User: The target is a nucleoid-associated protein from Micromonosporaceae, possibly one domain of it: MSEPQQPTVEDLVAAGKAFEQQMRTAQAQLGNALVTGRSADGTVVVLASGLGQVKAVQVNPVVFDNRDAAALQDAIMQSIRAAGANAAALAREKMGPIEINLH

The starting nanobody is: QVQLQESGGGLVQAGGSLRLSCAASGNVRYILDMGWYRQAPGKERELVASITSGGSTKYADSVKGRFTISRDNAKNTVYLQMNSLKPEDTAVYYCAAKIFDLDRPIPPGGGPYKYWGQGTQVTVSS

How does it sit?

Reply: All structures and outcomes here are computed, with no experimental confirmation. Numbering is sequential along each chain, not by an antibody scheme.

The binder lies across the target's strands. In CDR1, Tyr30 rests on target Leu34, Leu47, Lys55 and Ala56. In CDR2, Ser53 hydrogen-bonds to the backbone of target Leu34. In CDR3, Phe100 covers target Thr36, Val45, Leu47, Ala56 and Gln58, and the loop's backbone bonds to target Gln58 and Arg38.

User: Binder Tyr30 also bonds to target Lys55's backbone, Arg104's backbone bonds to target Gln58, and Pro108 grazes target Arg38. Is the Y30L, R104K, P108L variant a gain, a loss or neutral?

Reply: A large predicted loss, so the start remains the working design. No reliable pose emerges. Leucine may cover less surface than the ring, but any of the three substitutions could be responsible.

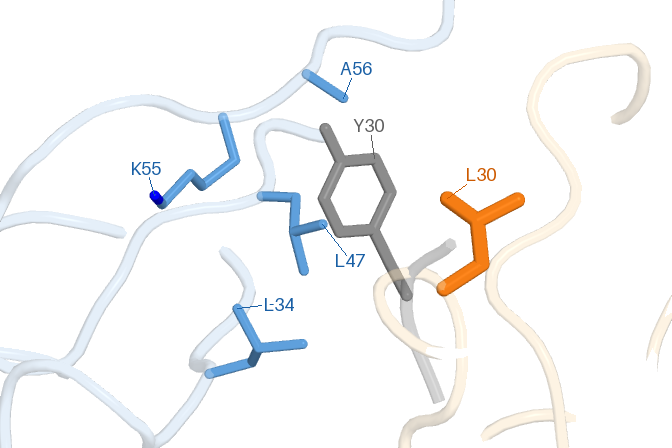
Y30L laid onto the earlier pose, with the old side chain gray, the new one orange, and target Leu34, Leu47, Lys55 and Ala56 blue. Throughout, dashed lines are the polar contacts of just the one model drawn; the description keeps to bonds found in a majority of the models.

User: What's the verdict on P112V, Y113H and K114L, where none of the old residues has a steady target contact?

Reply: Favourable: predicted binding improves, and this becomes the working design. Only Val112 reaches the target, brushing its Thr36. Among other shifts, binder Leu102 gains contact with target Gln58, and binder Ser56 replaces Gly54 in bonding to target Lys94. The benefit may be indirect, through how CDR3 settles.

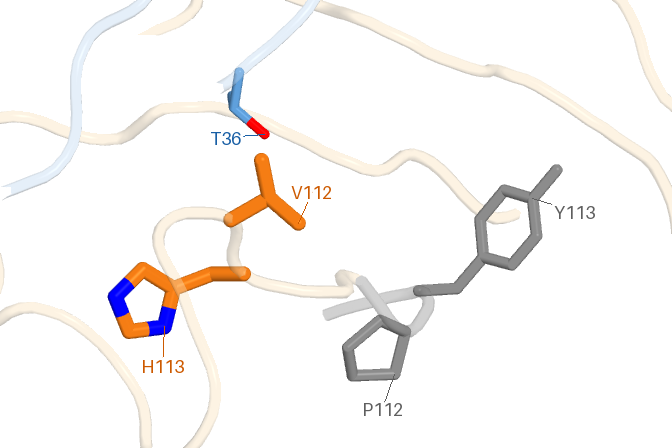
P112V and Y113H near target Thr36, with the old binder laid onto the new pose.

User: Binder Gly54 only skims target Gln29, Asn32, Ala33 and Lys94, while Phe100 covers the strands. Tighter or looser after G54L and F100Y?

Reply: Tighter, as modelled, and both carry forward. Leu54 nestles against target Gln29, Leu30, Ala33, Leu90 and Lys94. Tyr100 keeps the ring's contacts and adds hydrogen bonds to the backbone of target Val45 and Gln58, though some bonds elsewhere lapse. Filling a partly hydrophobic patch and anchoring a hydroxyl could both help; this variant cannot separate them.

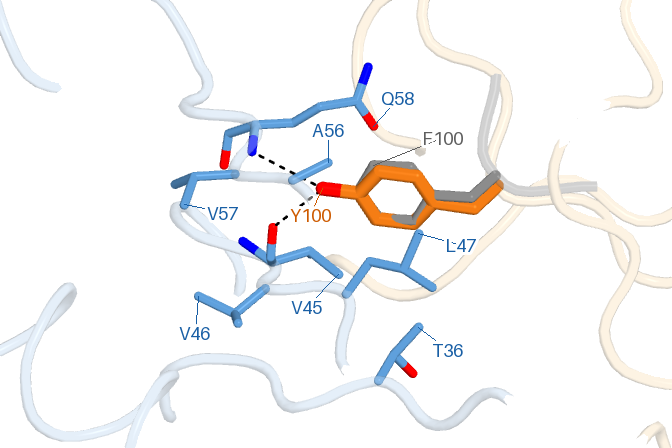
F100Y beside target Val45, Leu47 and Gln58.

User: Binder Tyr30 now touches target Leu34, Leu47 and Lys55, and Arg104 still bonds to target Gln58. Label Y30F with R104Q as gain, loss or neutral.

Reply: A large loss in predicted binding. Phe30 keeps both leucines but loses target Lys55, and Gln104 has no lasting contact. Since Arg104 bonds through its backbone, its replacement may shift the loop.

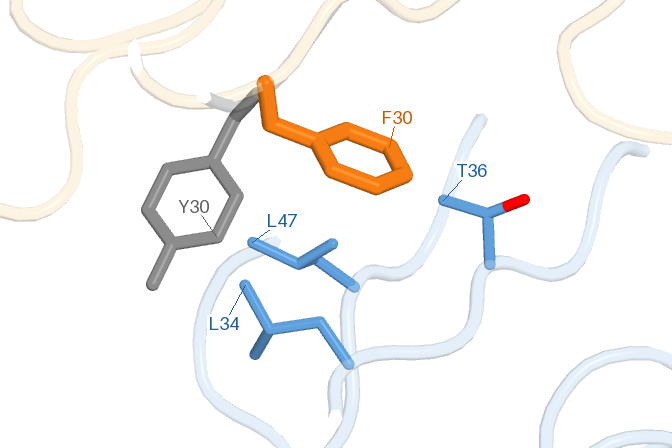
Y30F near target Leu34, Thr36 and Leu47, with the old binder laid onto the new pose.

User: Binder Leu54 meets the target's helices, Tyr100 its strands, and Val112 just reaches its Thr36. What's the verdict on reverting them with L54G, Y100F and V112P?

Reply: Unfavourable, with much weaker predicted binding. Gly54 offers a backbone bond to target Lys94 in place of leucine's packing, Phe100 lacks the hydroxyl's bonds, and Pro112 makes no stable contact. This supports the three replaced residues as a group.

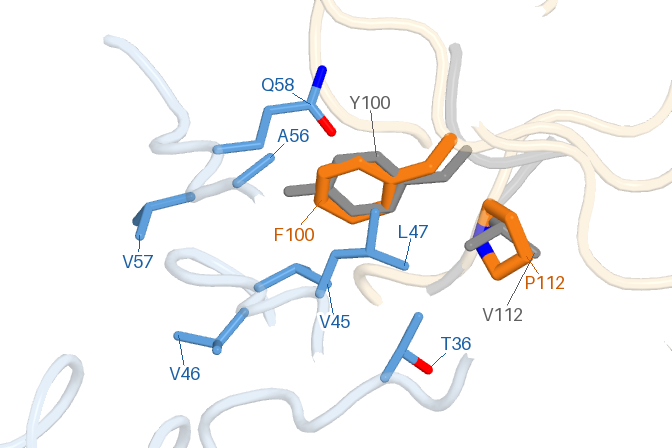
Y100F and V112P with target Thr36, Val45 and Gln58.

User: Tighter or looser after K98D, I99T and Y100F? Of the old residues, only Tyr100 steadily touches the target.

Reply: Looser, by prediction. Asp98 and Thr99 also lack steady contacts, while Phe100 loses both hydrogen bonds and its packing on target Thr36. The missing hydroxyl is a plausible cause, though the charge reversal could matter too.

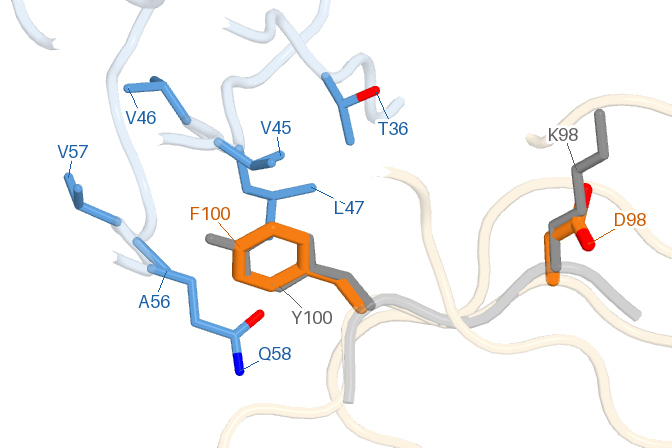
Y100F and K98D with target Thr36, Val45 and Gln58.

User: Binder Ser53 touches target Ala33 and bonds to Leu34, while binder Ile106 lies on target Thr43, Val45, Gln58 and Asn60. Is S53V with I106N a gain, a loss or neutral?

Reply: A large computed loss, with no dependable pose. Valine lacks serine's hydroxyl and asparagine is polar where isoleucine is hydrophobic, so two anchors may fail together.

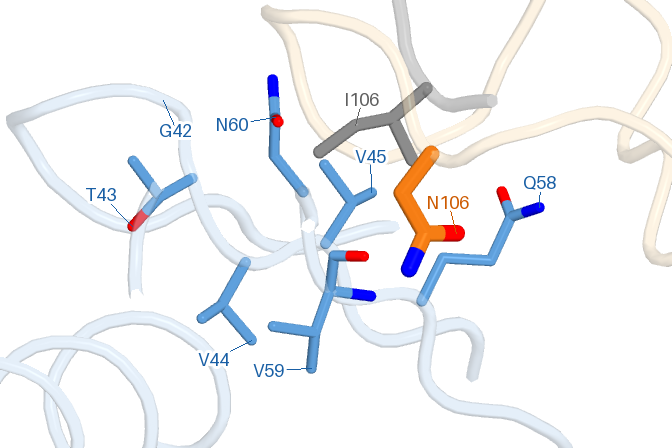
I106N laid onto the earlier pose, near target Thr43, Val45, Gln58 and Asn60.

User: Binder Tyr100 and Leu102 both touch target Gln58, and Val112 grazes target Thr36. How do Y100F, L102F and V112L fare?

Reply: Unfavourably, with far weaker binding expected. Leu112 packs against target Thr36, Phe102 meets target Ala56 instead of Gln58, and Phe100 loses Thr36 and the hydrogen bonds. Extra bulk apparently cannot replace those interactions.

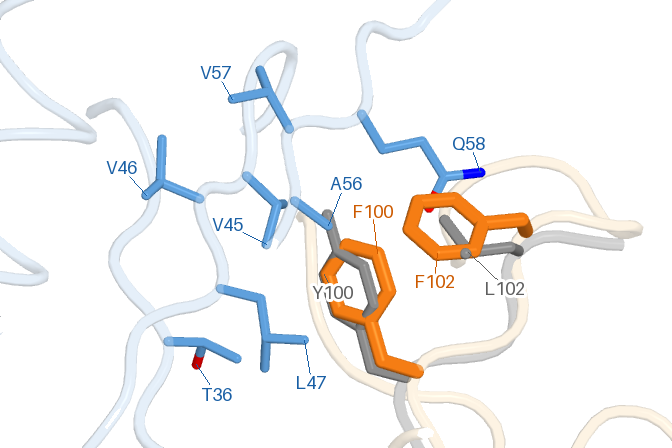
Y100F and L102F beside target Thr36, Ala56 and Gln58.

User: Binder Tyr30 rests on target Leu34, which binder Ile31 only brushes, and Asp101's backbone bonds to target Gln58. Tighter or looser after Y30F, I31M and D101S?

Reply: Much looser in the prediction, and the binder cannot be placed with confidence. Losing Tyr30's hydroxyl or unsettling CDR3 might contribute, but no contacts show which.

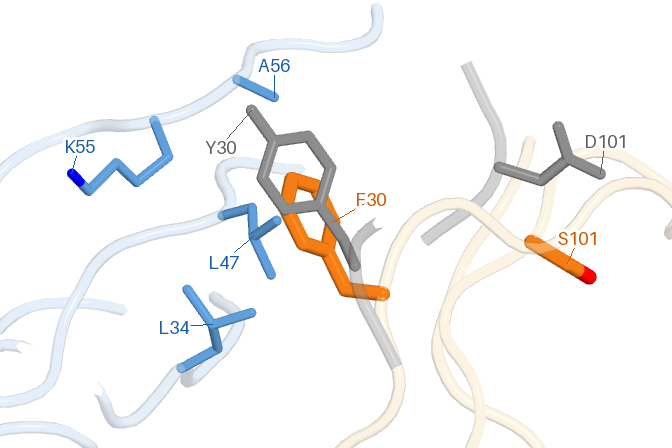
Y30F and D101S with target Leu34, Leu47, Lys55 and Ala56.

User: The backbones of binder Asp101 and Gly110 bond to target Gln58 and Gly42, respectively. Label D101N with G110S as gain, loss or neutral.

Reply: A predicted loss. Asn101 keeps its bond, but Ser110 merely skims target Arg38, Gly42 and Val45. Binder Ile106 loses target Thr43 and gains a bond to Asn60. Glycine's flexibility may be what lets this turn reach Gly42.

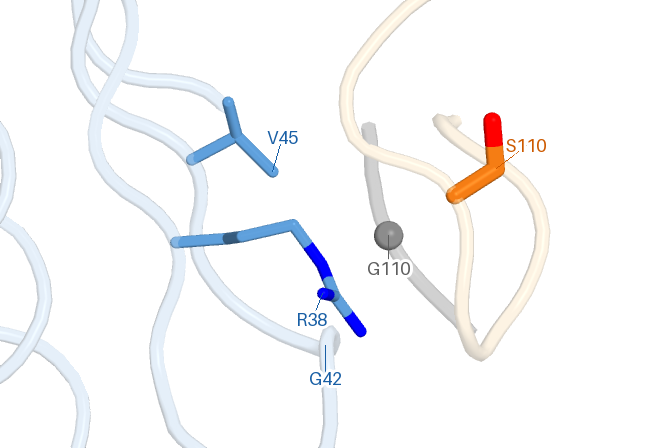
G110S beside target Arg38, Gly42 and Val45.

User: Binder Ile106 spans target Thr43, Val45, Gln58 and Asn60, and Val112 brushes target Thr36. What's the verdict on I106Y and V112S?

Reply: Unfavourable: modelled binding is far weaker. Tyr106 keeps only target Val45 and Asn60, and Ser112 has no steady partner. The ring probably fits this site less well than a compact, branched chain.

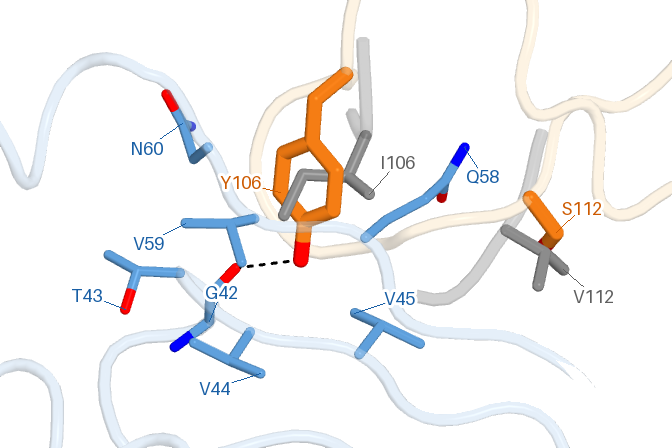
I106Y and V112S with target Thr43, Val45, Gln58 and Asn60.

User: Binder Ser53 and Tyr100 both hydrogen-bond to the target's backbone. Tighter or looser after S53L and Y100H?

Reply: Far looser, as computed, with no trustworthy pose. Leucine's side chain cannot hydrogen-bond, and histidine probably falls short of where tyrosine's hydroxyl reaches.

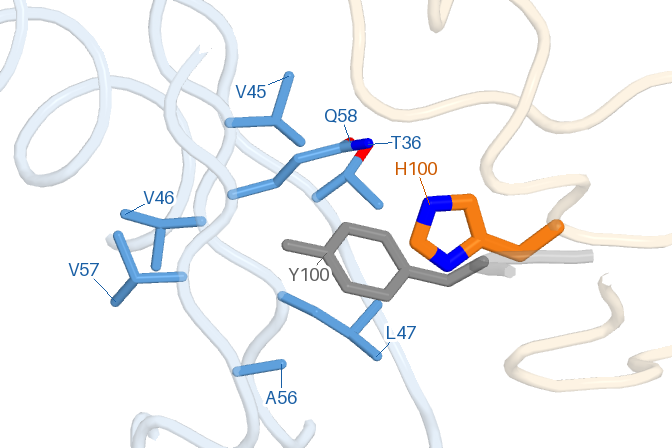
Y100H with target Val45, Leu47 and Gln58.

User: Binder Tyr30 and Tyr100 share contact with target Leu47. Is Y30I with Y100V a gain, a loss or neutral?

Reply: A large predicted loss, and the placement is uncertain. Smaller branched side chains probably cannot cover the strands as two flat rings do.

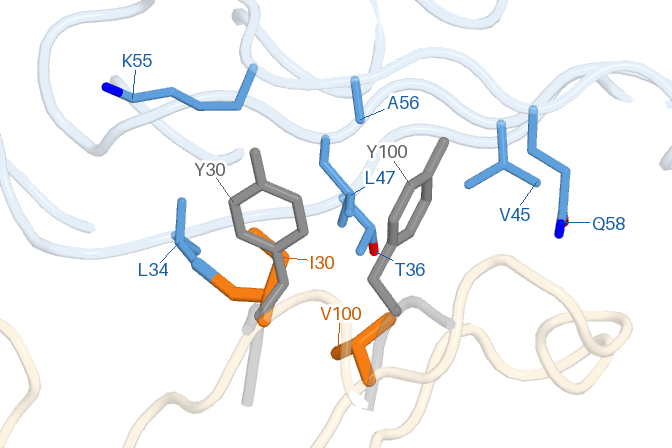
Y100V and Y30I with target Leu34, Val45, Leu47 and Gln58.

User: Binder Arg104 bonds to target Gln58, and binder Ile106 leans on it. What's the verdict on R104D and I106H?

Reply: Unfavourable, with much weaker binding predicted. Asp104 only grazes target Gln58, His106 only grazes target Asn60, and binder Leu102 loses Gln58 too. The reversed charge and polar ring may loosen this whole stretch.

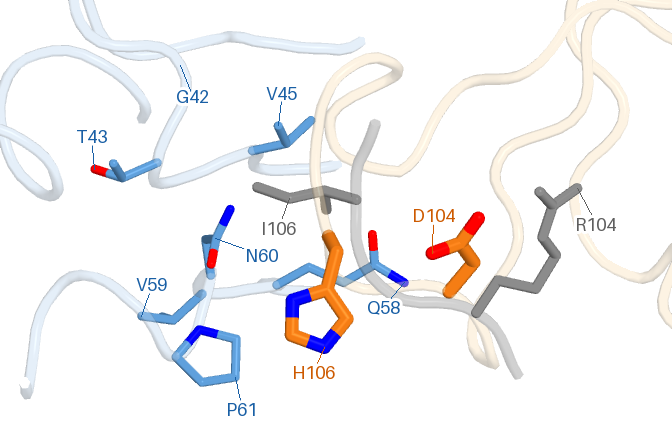
I106H and R104D near target Thr43, Val45, Gln58 and Asn60.

User: Binder Leu32 sits against target Leu34 and Val35, and Tyr100 against target Val45 and Leu47. Tighter or looser after L32A and Y100D?

Reply: Much looser is the prediction, without a credible pose. Alanine likely gives up packing, and aspartate would put a charge on a largely hydrophobic surface.

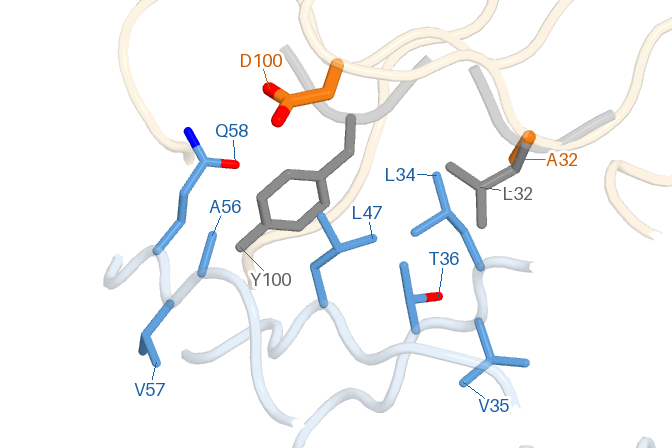
Y100D and L32A laid onto the earlier pose, near target Leu34, Val35, Leu47 and Gln58.

User: The backbones of binder Asp101 and Gly109 bond to target Gln58 and Arg38, respectively. Label D101T with G109N as gain, loss or neutral.

Reply: A large modelled loss, with no reliable contacts to explain it. Both old bonds use the binder's backbone, so a change in loop shape is plausible.

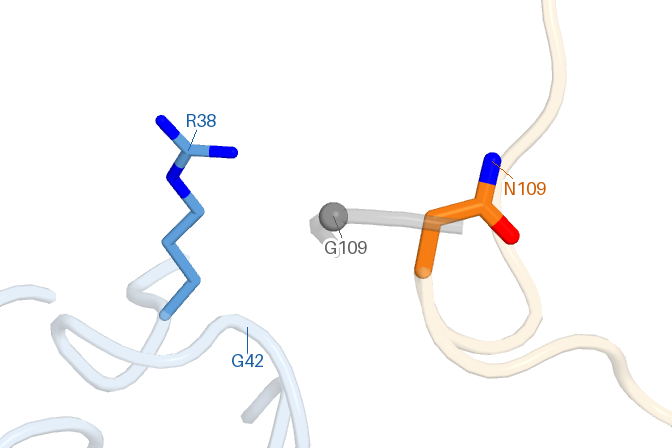
G109N laid onto the earlier pose, near target Arg38 and Gly42.

User: Which design comes out best, and what does this target want?

Reply: The working design with G54L, F100Y, P112V, Y113H and K114L is predicted to bind far better than the start, with moderate confidence in its interface: QVQLQESGGGLVQAGGSLRLSCAASGNVRYILDMGWYRQAPGKERELVASITSLGSTKYADSVKGRFTISRDNAKNTVYLQMNSLKPEDTAVYYCAAKIYDLDRPIPPGGGVHLYWGQGTQVTVSS

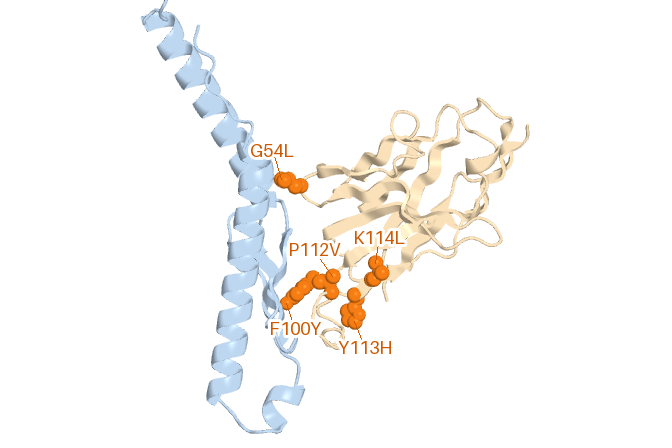
The final complex, with the target pale blue, the binder pale orange, and side chains changed from the start as orange spheres.

The predictions favour two binder tyrosines across the target's strands: Tyr30 on target Leu34 and Leu47, and Tyr100 bonding to the backbone of target Val45 and Gln58. Around them they favour aliphatic side chains at binder Leu32, Leu54 and Ile106, and a small hydrogen-bonding Ser53. In CDR3 they favour keeping Asp101, Arg104, Gly109 and Gly110, whose backbones bond to the target, along with Val112, His113 and Leu114, which may help indirectly.

They disfavour removing either tyrosine's hydroxyl or ring, putting polar or aromatic residues at 106 or hydrophobic ones at 53, and replacing those glycines. Every variant combines substitutions, so each single-position preference remains an inference.